Interviewer: The target is cellular retinoic acid-binding protein 2-like, from Branchiostoma: MTTDFNGKWKLVDSENFDAYLQAVGVNFMIRQLAKAATPRQEVQQNGDNFVIKSSGLQTKVTNFTIGEEFEDDSPIGKVKCTITWKDGKLHTSIEGPRGHMWSEREMREDGRCYLTMSAPNGTTAVRIFARDE

The starting binder is an antibody Fv: VH: EVQLVQSGAEVKKPGASVKVSCKASGYSITYGIFHWVRQAPGQGLEWIGYILLLLGIITYARKFQGRVTMTADTSTSTVYMELSSLRSEDTAVYYCARLEVVDYVGLGYWGQGTLVTVSS VL: DVQVTQSPSSLSASVGDRVTITCRSSQSLLGDDGKNYLSWYLHKPGKAPQLLIYEASSRASGVPDRFSGSGSGTDFTLTISSLQPEDFATYYCQQSFLKSFTFGQGTKVEIK

With each chain numbered sequentially, where do they meet?

Designer: Mainly at a greasy target helix bearing F28, M29, I30 and L33, which both chains contact. The heavy chain also reaches target loops around G25, L57 and P75. All structures and outcomes here are computed rather than measured, with each mutant judged by comparing predicted interfaces.

Interviewer: What does heavy L54M/D103G do?

Designer: Heavy L54 rests on target P75, while heavy D103 makes a salt bridge with target R98 and a backbone hydrogen bond with G25. The mutant ranks better and becomes the current lead. M54 stays on P75, and G103 keeps the backbone bond without the salt bridge. Heavy E100 and V101 gain backbone bonds to target N27, although light D32 and Y37 lose some contacts. Glycine may let the loop settle against the target, but neither edit is tested alone.

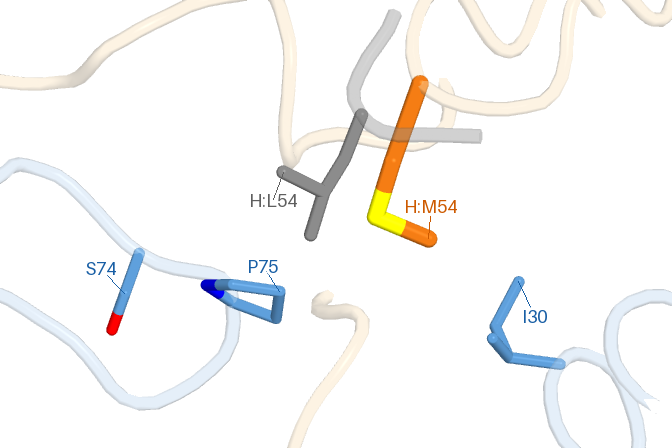
Heavy L54M, with the old side chain gray, the new one orange, and target I30, S74 and P75 blue. Each close-up shows one of several predicted models, with close polar atoms joined by dashes; the text counts only contacts that most of the models share.

Interviewer: And heavy I57Y/E100T?

Designer: Heavy I57 lies against target L33, and the heavy E100 backbone bonds to target N27. The ranking hardly moves, so the current lead stays. Y57 keeps the packing and adds hydrogen bonds to the target backbone at L33 and A37, while T100 preserves the N27 bond. The added bonds may only repay the cost of displacing water.

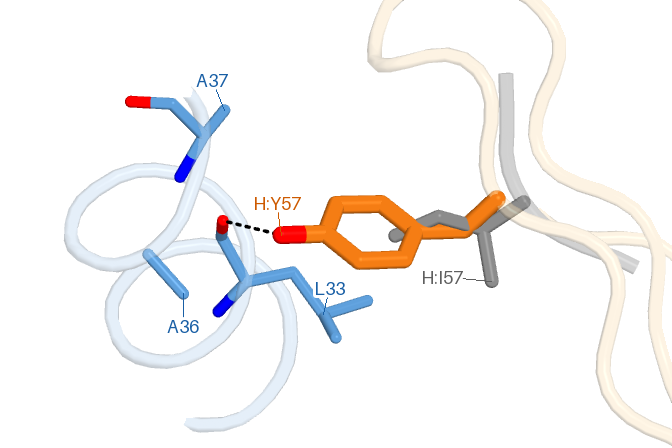
Heavy I57Y beside target L33, A36 and A37.

Interviewer: What about heavy L52K?

Designer: Heavy L52 sits against target I30. With lysine the design ranks far worse, and the edit is dropped. No reliable pose is predicted, so its contacts are unknown. A plausible cause is the cost of burying a charge against a hydrophobic helix.

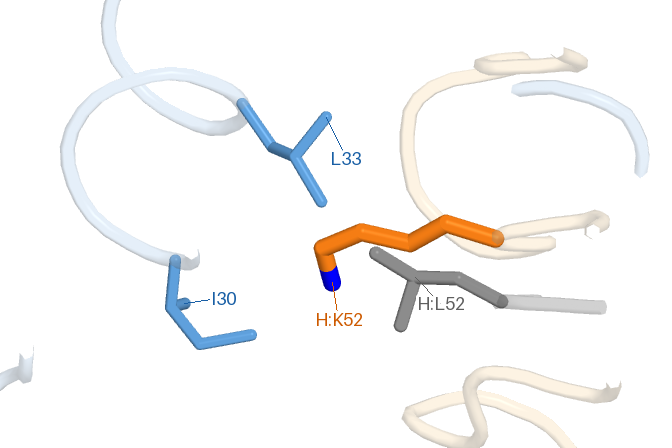
Heavy L52K with target I30 and L33.

Interviewer: How does heavy L99M fare with light D32S?

Designer: Heavy L99 only grazes target N27 and M29, and light D32 is similarly loose against target F28, Q32 and K35. This pair ranks better, and both edits carry forward. M99 now packs against M29, S32 just brushes F28, and heavy V102 gains target V26. Flexible methionine may fit the helix more closely, though removing the light chain charge could also matter.

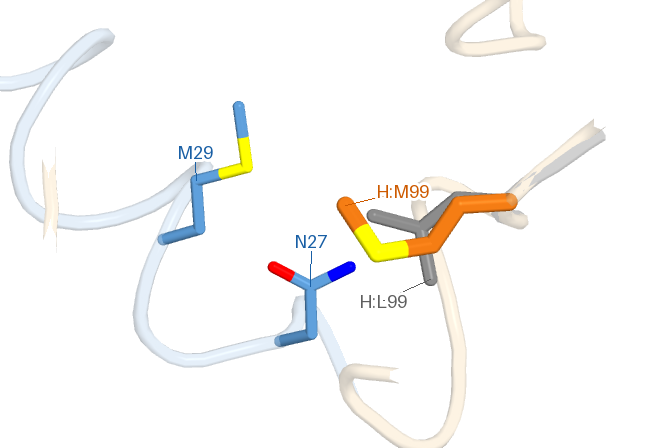
Heavy L99M near target N27 and M29.

Interviewer: What happens with heavy L53K/V101T?

Designer: Heavy L53 has packing and a backbone bond with target L57. Heavy V101 touches target V26 and I30 and bonds through its backbone to N27. The mutant ranks level with the current lead and is set aside. K53 finds no steady partner. T101 keeps I30 and a backbone bond to N27, and adds a hydrogen bond to the target P75 backbone. Heavy Y31 also rearranges its contacts, so gains and losses may cancel.

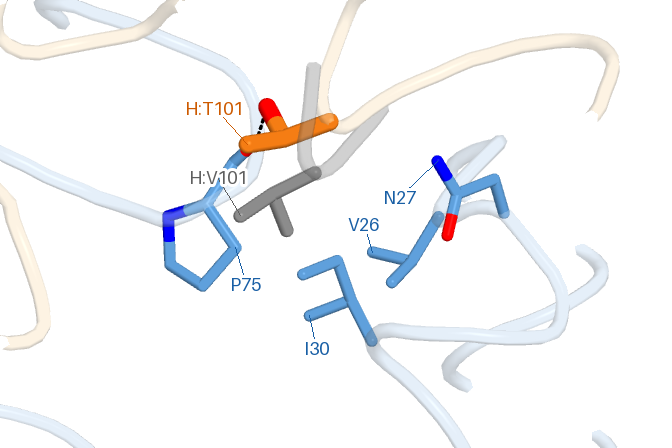
Heavy V101T among target V26, N27, I30 and P75.

Interviewer: And heavy S28G with light L98N?

Designer: Heavy S28 skims target D73, and light L98 leans on target Q32. The rank is about the same, and neither edit is kept. Neither new residue holds a steady target contact, which suggests that the old contacts contribute little.

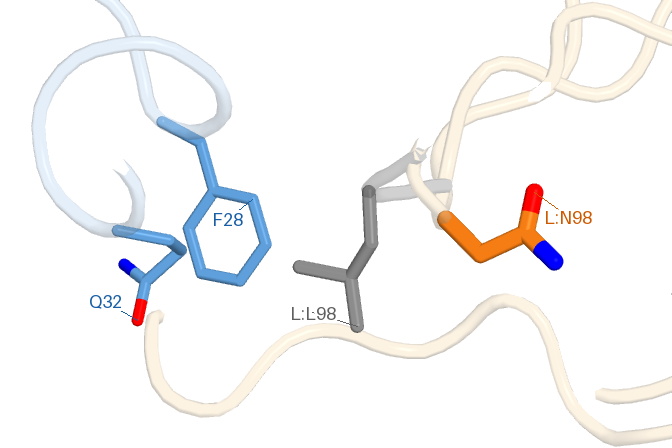
Light L98N beside target F28 and Q32.

Interviewer: What does a ring do, in heavy L55F?

Designer: Heavy L55 covers target L33 and A34. Phenylalanine ranks about equally, so leucine stays. The ring keeps both contacts and reaches target I30, but heavy I51 loses its packing against target L57, and heavy L53 its backbone bond there. A larger hydrophobic group seems to fit, at some expense to its neighbours.

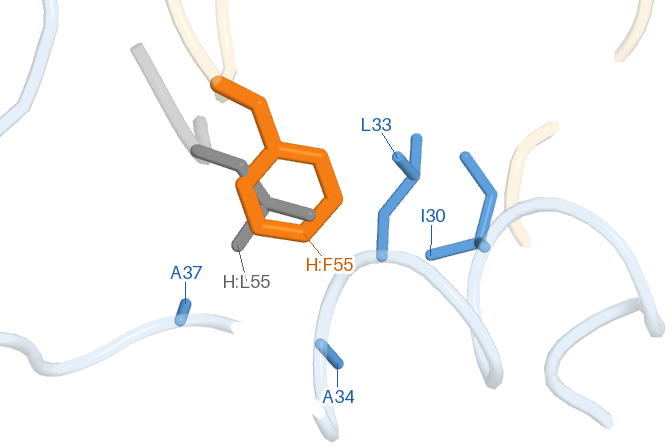
Heavy L55F with target I30, L33, A34 and A37.

Interviewer: How about heavy I33Q with light F101Y?

Designer: Heavy I33 contacts target I30, and light F101 contacts target M29. Together the edits rank better and join the current lead. Both new residues touch the helix only lightly, while heavy M99 gains I30, heavy V105 gains M29 and heavy S28 gains target D73. Other contacts disappear, including heavy Y50 on M29. Repacking around the helix may help, but the contacts do not clearly explain the gain or single out either edit.

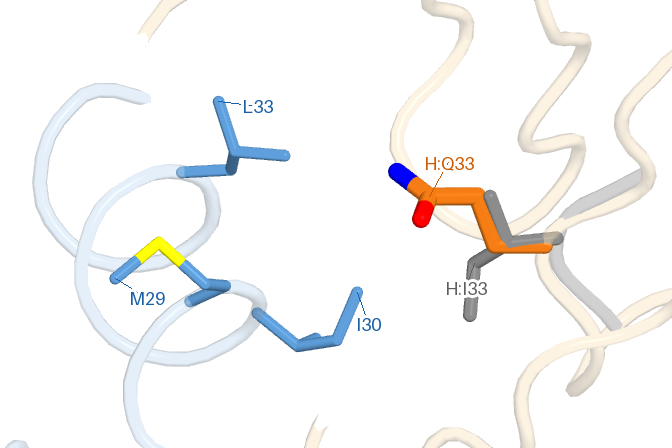
Heavy I33Q near target M29, I30 and L33.

Interviewer: What comes of heavy Y31K?

Designer: Heavy Y31 lies along target D73, S74 and P75, hydrogen bonding to K60 and the D73 backbone. The ranking is essentially unchanged, and tyrosine remains. K31 rests on target P75 and G77, while heavy S28 picks up a hydrogen bond to D73. This edge of the site appears to accept more than one arrangement.

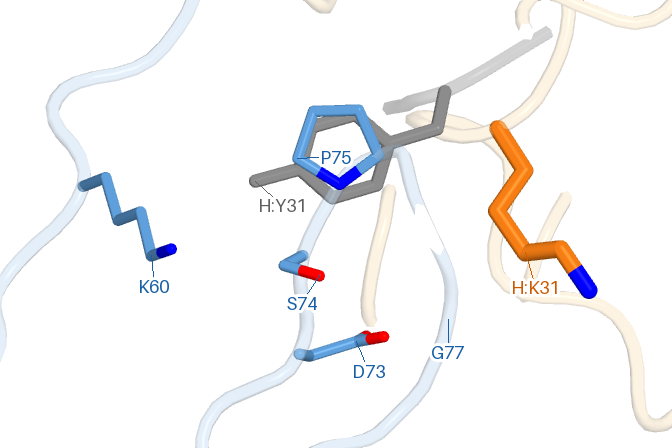
Heavy Y31K with target K60, D73, S74, P75 and G77.

Interviewer: And heavy M99I?

Designer: Heavy M99 presses against target I30 in the current lead. Isoleucine ranks far worse and is not kept. It loses I30 and only grazes target N27, the pose shifts, and heavy V102 comes off target V26. Unlike leucine and methionine, isoleucine branches right beside the backbone, so the trouble is probably its shape.

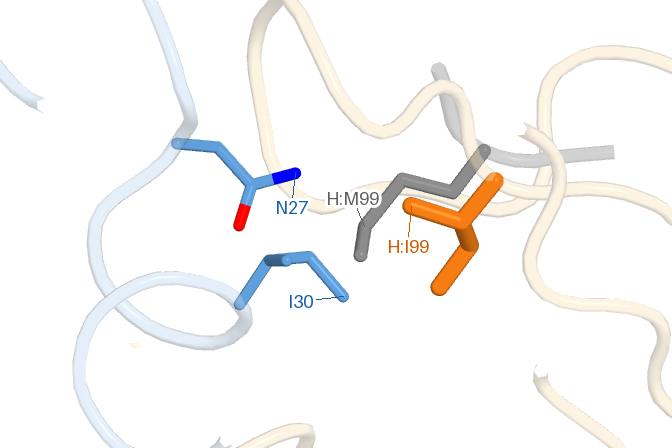
Heavy M99I beside target N27 and I30.

Interviewer: Where does heavy S28K/V101Q land?

Designer: Heavy S28 touches target D73, and heavy V101 sits against target V26 and I30 with its backbone bonded to N27. This mutant ranks far worse, leaving the current lead in place. There is no dependable pose to inspect. Threonine, similar to valine in shape, is tolerated at heavy 101, so the longer glutamine may not fit, but the lysine could share the blame.

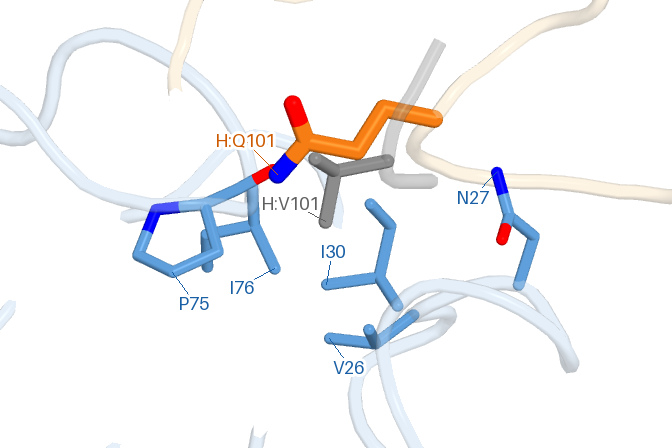
Heavy V101Q among target V26, N27, I30, P75 and I76.

Interviewer: What about heavy L55D?

Designer: This replaces the leucine covering target L33 and A34. The result ranks far worse, and leucine is retained. D55 leaves both residues and touches target A37 instead. Since leucine and phenylalanine both suit this position, a short, charged side chain likely covers the hydrophobic patch poorly and is costly to strip of water.

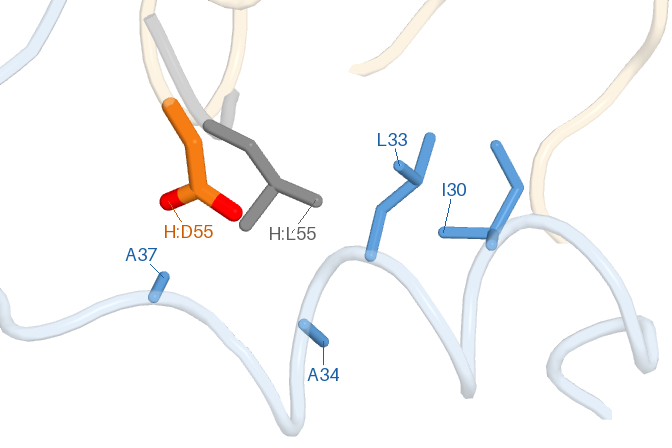
Heavy L55D with target I30, L33, A34 and A37.

Interviewer: How does heavy V102I compare?

Designer: Heavy V102 nestles against target G25, V26, P75 and I76. The two versions rank about alike, so valine stays. Isoleucine touches the same residues, and its extra carbon apparently adds nothing useful.

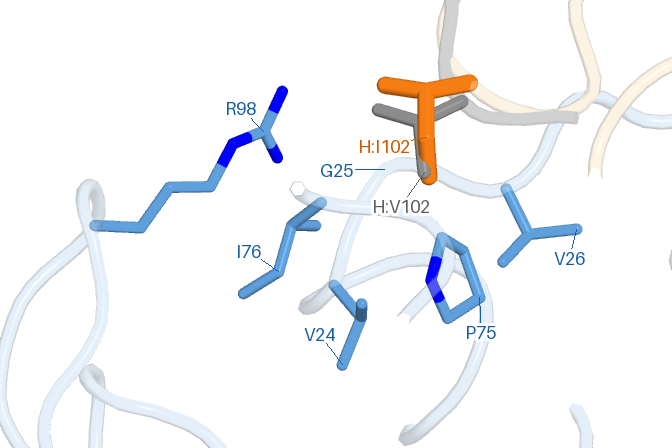
Heavy V102I beside target G25, V26, P75 and I76.

Interviewer: And heavy V102T with light S96P?

Designer: Heavy V102 spans those same target loops, while light S96 has only a glancing contact with target M29. The rank holds about steady, and the current lead is unchanged. T102 retains only target G25, P96 remains marginal, and heavy V101 trades target V26 for P75. That neighbour may make up for some of the lost packing.

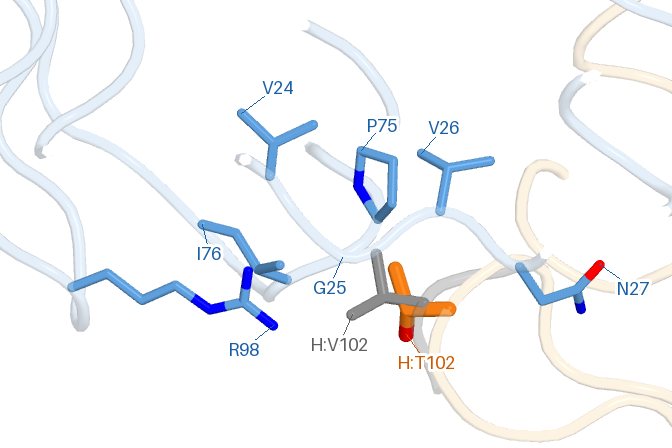
Heavy V102T near target G25, V26, P75 and I76.

Interviewer: What does heavy G56S do?

Designer: Heavy G56 scarcely reaches target L57. Serine ranks better and enters the current lead. It packs against target G56 and L57 and hydrogen bonds to the L57 backbone, although heavy V102 loses target I76. This edit stands alone, so it earns the credit. The likely reason is that a small polar side chain fills a gap and finds a backbone partner.

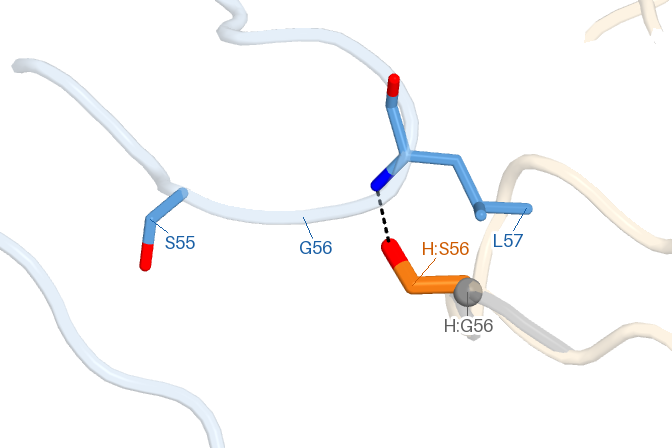
Heavy G56S with target S55, G56 and L57.

Interviewer: What happens with heavy Y31W/E100Y?

Designer: Heavy Y31 lines target D73 through P75 and bonds to the D73 backbone, while heavy E100 uses its own backbone to bond to target N27. The pair ranks far worse and is discarded. No trustworthy pose emerges. Lysine at heavy 31 and threonine at heavy 100 are tolerated, so added aromatic bulk may crowd either position or both.

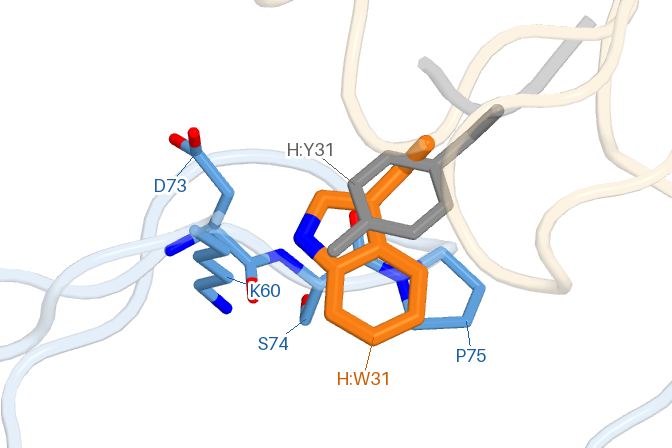
Heavy Y31W beside target K60, D73, S74 and P75.

Interviewer: And heavy V102G with light G31Y?

Designer: Heavy V102 now contacts target G25, V26 and P75, and light G31 just brushes target F28. The mutant ranks worse, so neither edit carries forward. Light Y31 gains packing on target F28 and M29, and light K99 reaches target L33, but heavy G102 only skims target G25 through N27. Because valine, isoleucine and threonine all serve there, losing the side chain may leave a gap or loosen the loop. The tyrosine's effect cannot be separated.

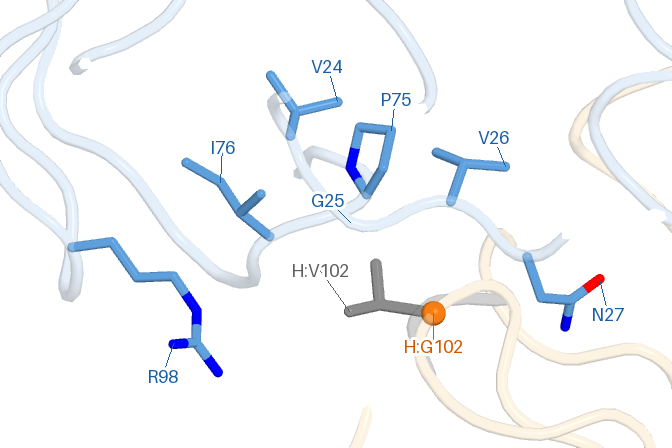
Heavy V102G near target G25, V26, N27 and P75.

Interviewer: Which design comes out best overall?

Designer: The one carrying heavy I33Q/L54M/G56S/L99M/D103G and light D32S/F101Y. It ranks far better than the start, with a confidently predicted interface: VH: EVQLVQSGAEVKKPGASVKVSCKASGYSITYGQFHWVRQAPGQGLEWIGYILLMLSIITYARKFQGRVTMTADTSTSTVYMELSSLRSEDTAVYYCARMEVVGYVGLGYWGQGTLVTVSS VL: DVQVTQSPSSLSASVGDRVTITCRSSQSLLGSDGKNYLSWYLHKPGKAPQLLIYEASSRASGVPDRFSGSGSGTDFTLTISSLQPEDFATYYCQQSFLKSYTFGQGTKVEIK

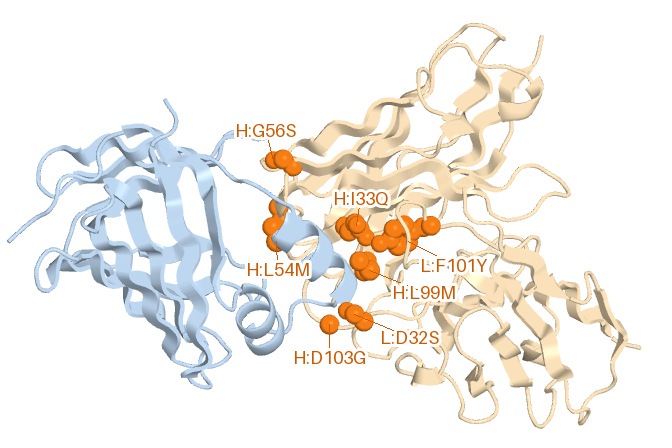
The whole final complex, with the target pale blue, the binder pale orange and side chains that differ from the start as orange spheres.

Interviewer: So what does this target want from a binder?

Designer: The predictions favor hydrophobic cover for its helix. Light Y37 and F97 lay aromatic rings on target F28 and M29, heavy L55 and I57 cover target L33, and heavy M99 meets target I30. Heavy 55 accepts leucine or phenylalanine, while heavy 99 prefers methionine to isoleucine.

They also favor a close fit to the neighbouring loops. Heavy E100, V101 and G103 bond through their backbones to target N27 or G25, with compact, branched side chains suiting heavy 101 and 102. Heavy I51, L53 and I58 surround target L57, where serine at heavy 56 adds a hydrogen bond. Heavy Y31 lines the target loop around P75, though lysine does about as well.

The single edits to avoid are lysine at heavy 52, aspartate at heavy 55 and isoleucine at heavy 99. Paired edits cast less certain doubt on glutamine at heavy 101, glycine at heavy 102 and added aromatic bulk at heavy 31 or 100. Extra contacts alone do not ensure a better rank, and the predictions favor those that leave the helix covered and the backbone bonds to target G25 and N27 in place.